Biochemist: Which surface does the minibinder cover on this DUF4160 domain-containing protein from Cyanophyceae?

The target sequence is: MVTVFKQDGLSFRVFPNDHLPSHVHVFKAGGEARIEIAGKDGKAHAITNNGLNRKDLAKAVALVQENQALLLQKWSEYHGEIH

The starting binder is: MSRIERMIRRLEEATSADEWHALINAHADDLDAMIAELRRLIRGASGQRRLNYETIAETLQARVRRMRA

The predicted pose of the binder on its target:
């Protein structure tokens, strides 16, 4: 796994053998969310949330949206294509 | 290399979230030892490797707190 960046206590991770759609795992204080990096509308969307509060989840989605190019670059390094 | 270091390497090299969670669950009795070793590794690490070690340590610390709550 690769930690792409950390911000505001949130850690954004990519796993090499995770399935499509392209997504990032976000961790804070034992909570975990999966966020689609770029959906059909080109925007980040939460796929699952296990233990992040609403404020942290909203922040995580916003940060994925702001860093799509970096996260998709890391995803493609493992998967050979974007999406 | 030690048993604890091998466990940390496996977490660092995990290729899926399912593998990541399975490794943590399989080594639930070793979490404190892994956290201590990770603190040592973090002091000597930089860049991507340090970020990975910090994330692993934070995840294990949160798991230990839940187990002992």
């Amino acid at each position: 796994m690769v930690t792409v960046f950390k911000q505001d206590g949130l850690s954004f991770r990519v796993f090499p053998n995770d399935h499509l759609p392209s997504h990032v795992h976000v961790f804070k204080a034992g909570g975990e969310a999966r966020i689609e990096i770029a959906g059909k509308d080109g925007k980040a969307h939460a796929i699952t949330n296990n233990g992040l509060n609403r404020k942290d989840l909203a922040k995580a989605v916003a940060l994925v949206q702001e860093n799509q190019a970096l996260l998709l670059q890391k995803w493609s390094e493992y998967h050979g294509e974007i999406h | 290399m030690s048993r604890i270091e091998r466990m940390i390497r496996r977490l660092e090299e995990a290729t899926s979230a399912d593998e990541w969670h399975a490794l943590i669950n399989a080594h639930a009795d070793d979490l404190d030892a892994m956290i201590a070793e990770l603190r040592r590794l973090i002091r000597g690490a930089s860049g991507q490797r340090r970020l990975n070690y910090e994330t692993i340590a934070e995840t294990l610390q949160a798991r230990v707190r839940r187990m002992r709550a």

Structural biologist: The site consists of strands near the target's N-terminus and their adjoining loops, although the starting binder has no reliable placement there. All structures and binding changes we discuss are computed predictions, not measurements. Each variant is built on the best design so far, the baseline, and compared with it.

Biochemist: What happens with Leu51 to Phe and Arg66 to Glu, in the binder's fourth helix?

Structural biologist: The calculation disfavors the pair, so it is dropped. Neither version docks convincingly, which leaves no contacts to explain why.

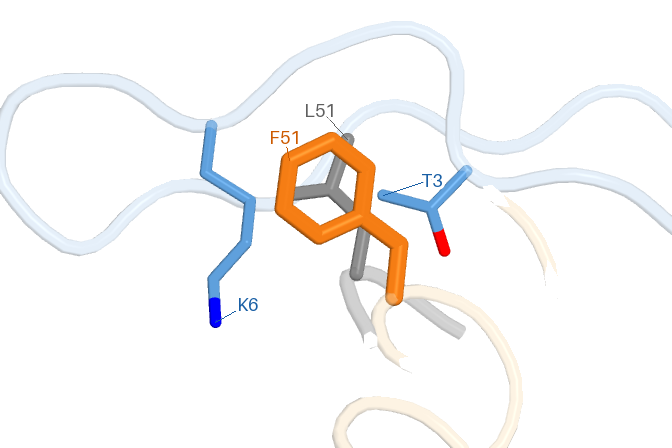
Leu51 to Phe is shown with target Thr3 and Lys6, the old side chain in gray, the new in orange and target residues in blue. Only one of the repeated predictions is pictured each time, with dashes for its possible hydrogen bonds; only those that persist from model to model count as bonds in the text.

Biochemist: And His21 to Tyr, in the second helix?

Structural biologist: Predicted binding is about the same, and the baseline stays. The binder's position is uncertain with either ring.

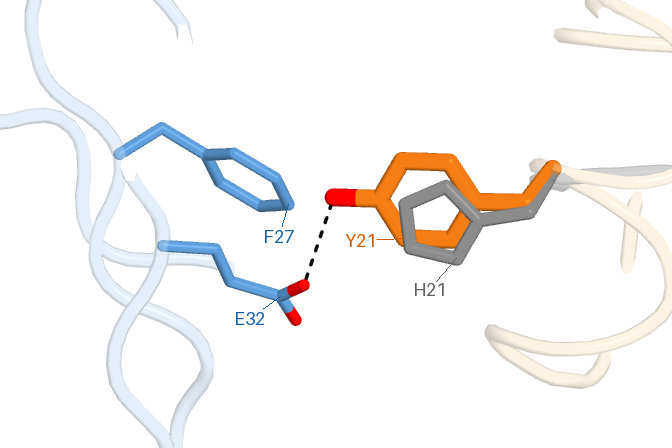
His21 to Tyr is shown with target Phe27 and Glu32.

Biochemist: What about Ala14 to Leu in a loop, with Thr55 to Ala in the fourth helix?

Structural biologist: They are computed to be neutral and are not kept. The binder still finds no definite orientation.

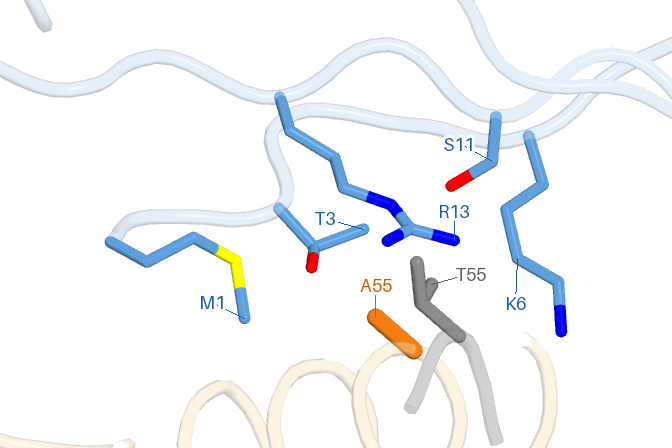
Thr55 to Ala is shown with target Thr3, Ser11 and Arg13.

Biochemist: How does Glu12 to Ala, in the first helix, fare?

Structural biologist: Predicted binding hardly moves. Removing this negative charge leaves the placement unresolved, and the binder keeps Glu12.

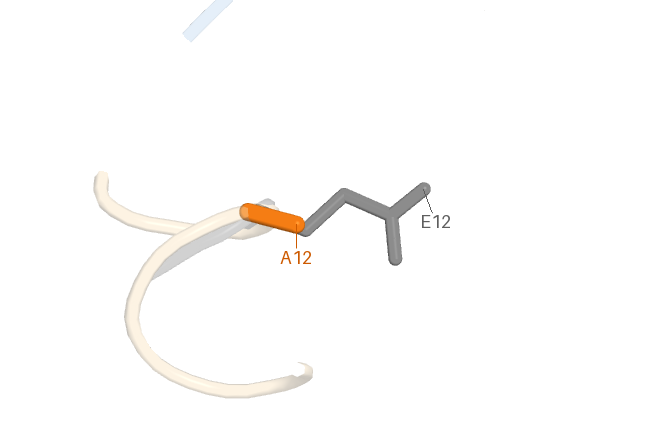
Glu12 to Ala is shown with no target residue near enough to draw.

Biochemist: And Leu51 to Val with Asn52 to Gly, in the fourth helix?

Structural biologist: Predicted binding is weaker, so the baseline stands. Both replacements tend to suit helices poorly, but without a trustworthy complex that explanation is a guess.

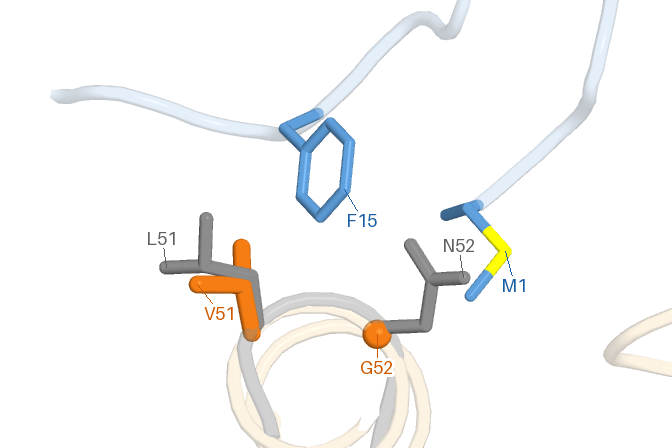
Asn52 to Gly and Leu51 to Val are shown with target Met1 and Phe15, the old binder overlaid on the new pose.

Biochemist: What comes of Glu12 to Ile in the first helix, with Thr15 to Val in the loop after it?

Structural biologist: The calculation shows no real preference, so neither is carried forward. With these two nonpolar side chains, the binder's place on the target remains unsettled.

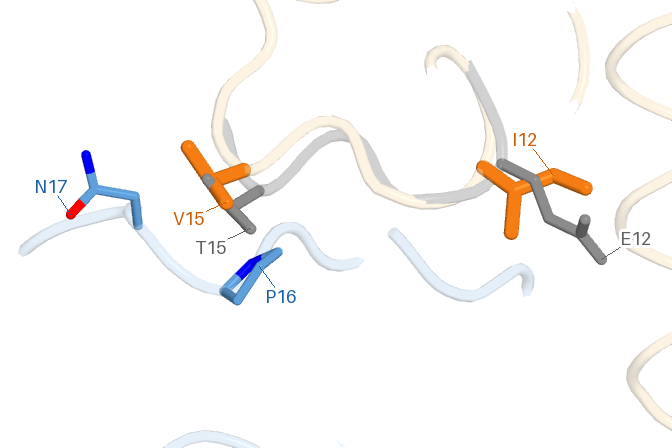
Thr15 to Val and Glu12 to Ile are shown with target Pro16 and Asn17.

Biochemist: What about His21 to Tyr together with Thr55 to Ser?

Structural biologist: The modelled interface improves, and this becomes the baseline. The binder now has a defined position. Its Tyr21 rests against target Glu32 and hydrogen bonds to it. Its Ser55 touches target Met1 and Arg13, hydrogen bonds to target Thr3, and uses its backbone to bond to Arg13.

Tyrosine alone makes no difference, so serine appears to matter, though it may need the tyrosine. It keeps threonine's hydroxyl without the methyl group, perhaps letting the helix sit closer to the strands.

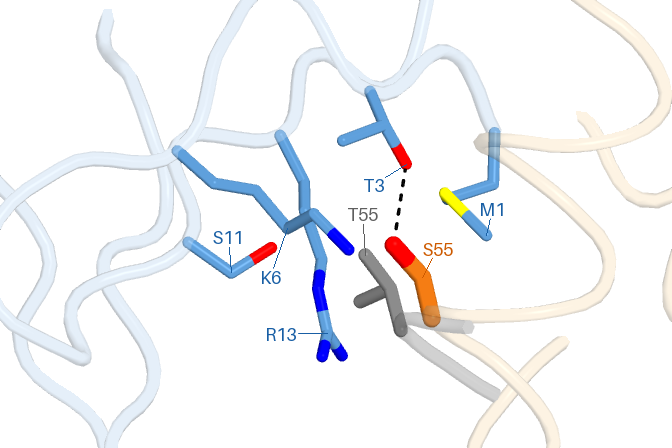
Thr55 to Ser is shown with target Met1, Thr3 and Arg13.

Biochemist: What do Ala17 to Ile and Trp20 to Ile do in the second helix?

Structural biologist: They leave predicted binding roughly level and are not adopted. Binder Ala17 touches target Phe15 and bonds through its backbone to target Asp18; Ile17 loses that bond but also reaches target His25, Phe27 and Glu32. Binder Trp20 lies against target Met1 and Phe15, whereas Ile20 meets only Phe15. The fourth helix gains some packing, but binder Tyr21 loses its hold on Glu32, so gains and losses may cancel.

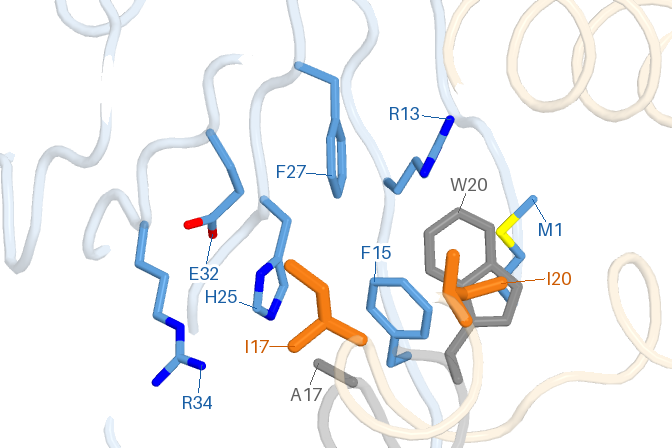
Ala17 to Ile and Trp20 to Ile are shown with target Phe15, His25, Phe27 and Glu32.

Biochemist: And Glu58 to Leu, in the fourth helix?

Structural biologist: It is strongly disfavored by the calculation and discarded. Binder Glu58 forms salt bridges with target Lys6 and Arg13, and with leucine the binder no longer docks reliably. A hydrocarbon side chain cannot balance those positive charges, which is the likely cause.

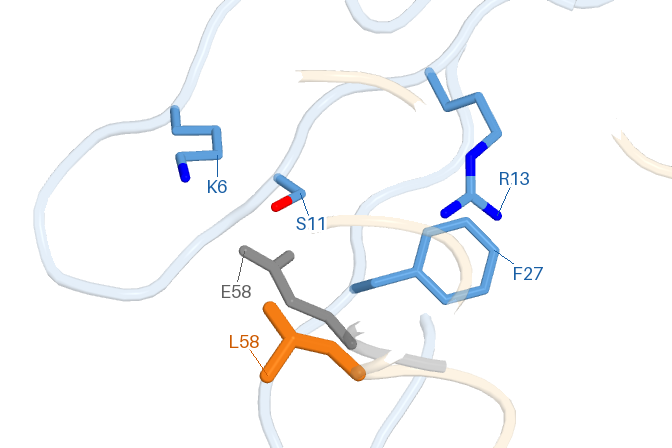
Glu58 to Leu is shown with target Lys6 and Arg13.

Biochemist: What about Asn52 to Phe and Thr59 to Phe, on that same helix?

Structural biologist: The modelled interface deteriorates sharply, so neither is kept. Binder Asn52 hydrogen bonds to the target backbone at Met1 and Thr3, and to the Thr3 side chain. Binder Thr59 bonds to target Arg13 and touches target Phe27. With the phenylalanines, the placement becomes uncertain. Lost hydrogen bonds or added bulk could be responsible, at either position.

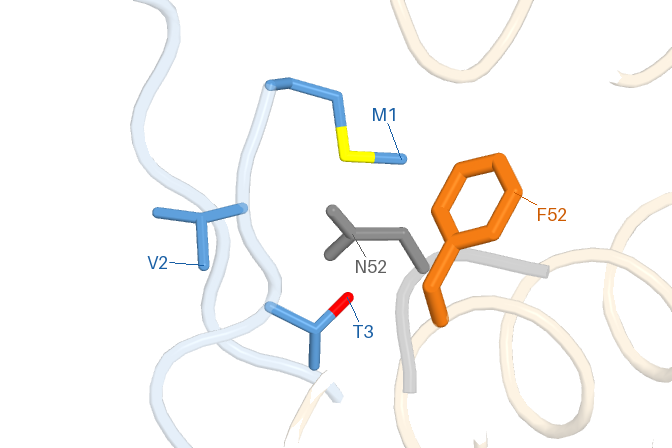
Asn52 to Phe is shown with target Met1, Val2 and Thr3.

Biochemist: How does Glu13 to Asn, in the first helix, turn out?

Structural biologist: It is computed to be unfavorable, and the baseline holds. Binder Glu13 has no lasting target contact, and asparagine only grazes target Met1. Elsewhere, binder Ala17 loses its bond to target Asp18 and binder Ser55 loses packing, while other contacts form, including a backbone bond from binder Glu12 to Met1. These exchanges don't clearly explain the result.

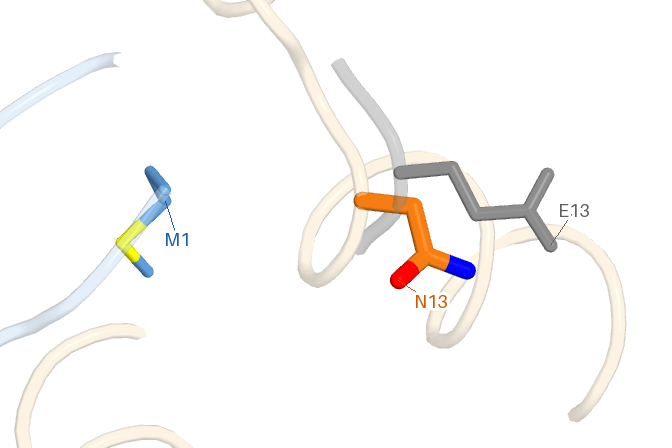
Glu13 to Asn is shown with target Met1.

Biochemist: And Ser55 to Gln with Glu58 to Asp?

Structural biologist: Predicted binding is far weaker, and both are rejected. The binder loses its defined position, with its Ser55 hydrogen bonds and Glu58 salt bridges. Glutamine may be too large, or aspartate too short despite keeping the charge; this variant cannot separate the two.

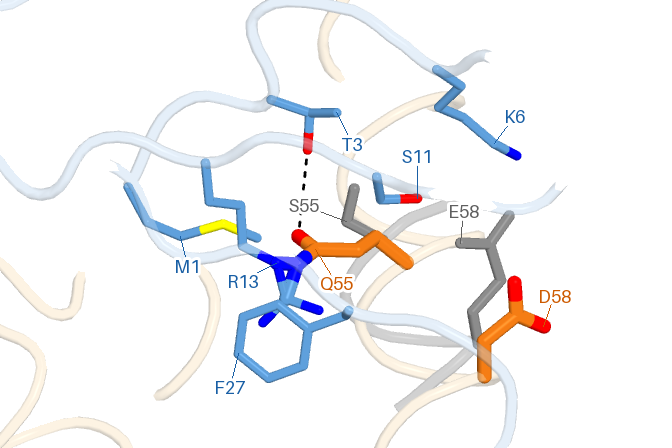
Ser55 to Gln and Glu58 to Asp are shown with target Thr3, Lys6 and Arg13.

Biochemist: What comes of Glu58 to Ala with Arg66 to Met?

Structural biologist: The calculation heavily disfavors them, leaving the baseline in place. No dependable complex remains. Binder Arg66 only brushes target Gly30 in the baseline, so losing the salt bridges of binder Glu58 is the likelier cause, as with leucine there.

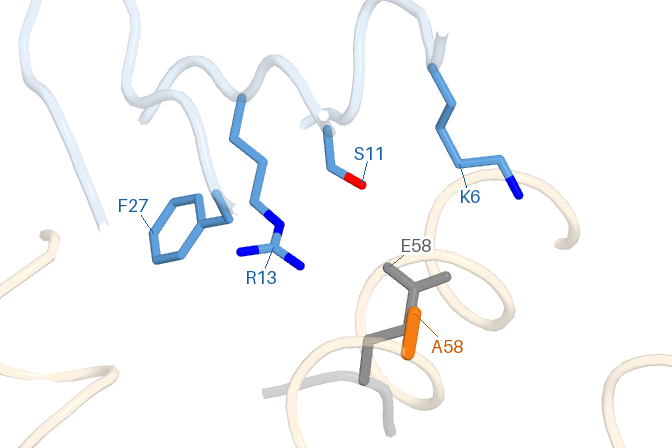
Glu58 to Ala is shown with target Lys6 and Arg13.

Biochemist: And Asn52 to Gln with Glu58 to Lys?

Structural biologist: That pair is computed to be very unfavorable and is dropped. The docking again becomes doubtful. Lysine would put a positive charge beside target Lys6 and Arg13, while the longer glutamine might misalign the bonds to target Met1 and Thr3. Either could contribute.

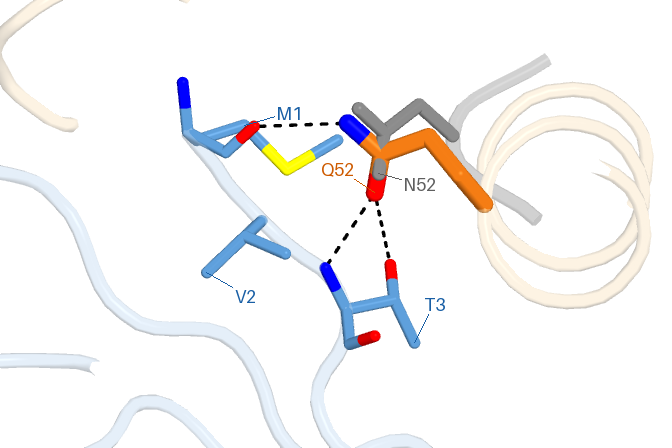
Asn52 to Gln is shown with target Met1, Val2 and Thr3.

Biochemist: What about Thr15 to Lys, in the loop after the first helix, with Trp20 to Met?

Structural biologist: Predicted binding is stronger, and both enter the baseline. Binder Lys15 keeps threonine's backbone-to-backbone bond with target Asn17 and adds packing against target Pro16 and Asn17. It forms no salt bridge, so its length may matter more than its charge. Binder Met20 retains target Phe15 and trades target Met1 for Phe27, plausibly because a flexible, nonpolar chain fits well against aromatic rings.

Binder Glu12, Gln48 and Leu51 also gain contacts with target Met1, Val2 and Lys6, respectively. Binder Ala17 loses its bond to target Asp18, and binder Ser55 its bond to target Thr3 and contact with Met1. Neither change can take the credit alone.

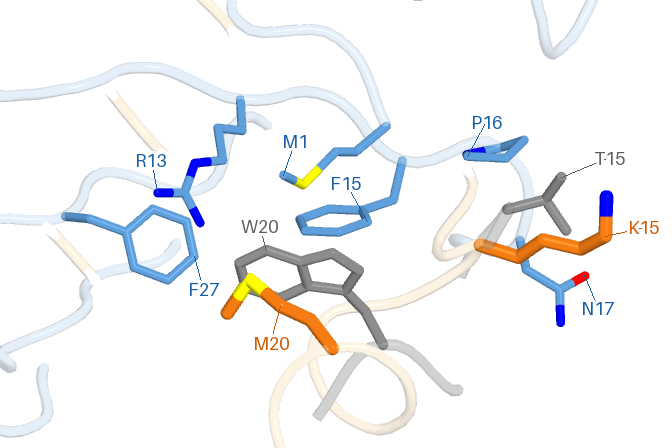
Thr15 to Lys and Trp20 to Met are shown with target Phe15, Pro16, Asn17 and Phe27.

Biochemist: How do Gln48 to Arg and Ala62 to Leu fare in the fourth helix?

Structural biologist: The modelled interface deteriorates greatly, so they are left out. Like glutamine, binder Arg48 touches target Val2 and bonds to the target backbone at Thr3. It adds a bond to the backbone at Val4, but comes close to the positive target Lys74. Binder Leu62 meets target Ala29 just as alanine does, and binder Tyr21 loses packing against target Glu32. Charge repulsion is a plausible cause, though leucine's bulk cannot be excluded.

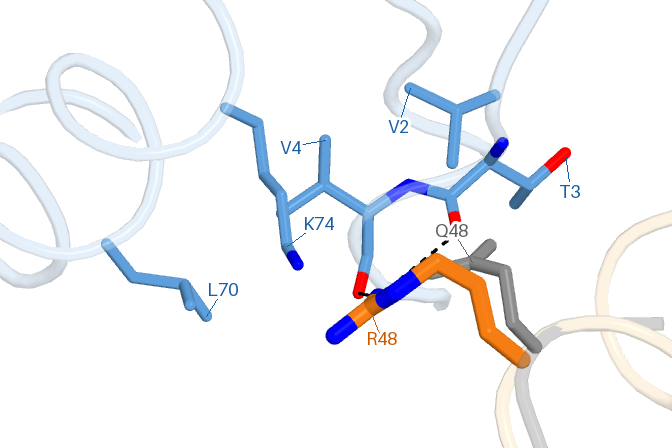
Gln48 to Arg is shown with target Val2, Thr3, Val4 and Lys74.

Biochemist: And Thr59 to Asp?

Structural biologist: The calculation favors it, and it joins the baseline. Threonine's hydrogen bond to target Arg13 becomes a salt bridge, probably a better match for that positive side chain. Binder Ser55 also regains its hydrogen bond to target Thr3, while giving up packing there and a side-chain bond to Arg13.

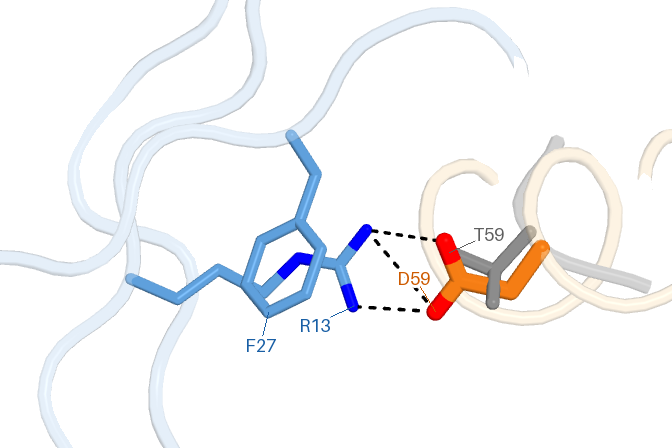
Thr59 to Asp is shown with target Arg13 and Phe27.

Biochemist: What about Asn52 to Asp with Leu60 to Val, also in the fourth helix?

Structural biologist: Predicted binding is essentially unchanged, so the baseline stays. Binder Asp52 preserves asparagine's bonds to the backbone and side chain of target Thr3, presumably helped by its similar shape, and adds contact with target Met1. Neither residue at binder position 60 steadily touches the target.

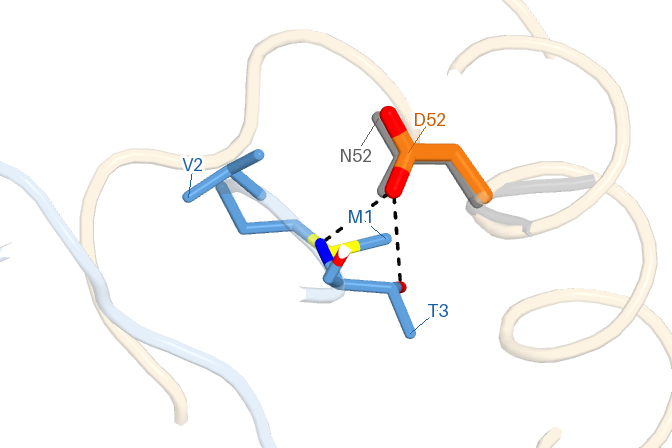
Asn52 to Asp is shown with target Met1, Val2 and Thr3.

Biochemist: Which design comes out best overall?

Structural biologist: The one carrying Thr15 to Lys, Trp20 to Met, His21 to Tyr, Thr55 to Ser and Thr59 to Asp. Its predicted binding is far stronger than the starting binder's, and its interface is modelled with confidence.

Its sequence is: MSRIERMIRRLEEAKSADEMYALINAHADDLDAMIAELRRLIRGASGQRRLNYESIAEDLQARVRRMRA

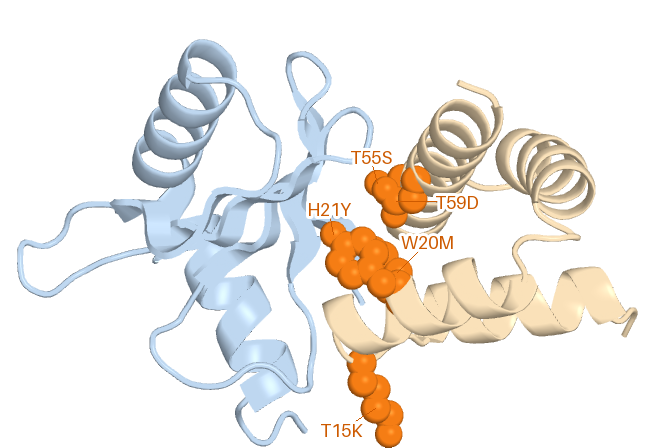
The whole final complex is shown with the target in pale blue, the binder in pale orange and side chains that differ from the start as orange spheres.

Biochemist: So what does this target want from a binder?

Structural biologist: The predictions favor acidic side chains facing its basic patch: in the final design, binder Glu54 and Glu58 pair with target Lys6, and binder Asp59 with target Arg13. Along the same helix they favor compact hydrogen-bonding residues, with Ser55 meeting target Thr3 and Ser11, and Asn or Asp at binder position 52 meeting Thr3.

Elsewhere, the favored design lays its Lys15 along target Pro16 and Asn17, its nonpolar Met20 against target Phe27, and its Tyr21 against target Glu32, although each of these arrives with a second change.

The calculation disfavors every variant that replaces binder Glu58. On the less certain evidence of paired changes, it also argues against larger side chains at binder positions 52, 55 and 59, and against a positive charge at position 48, beside target Lys74.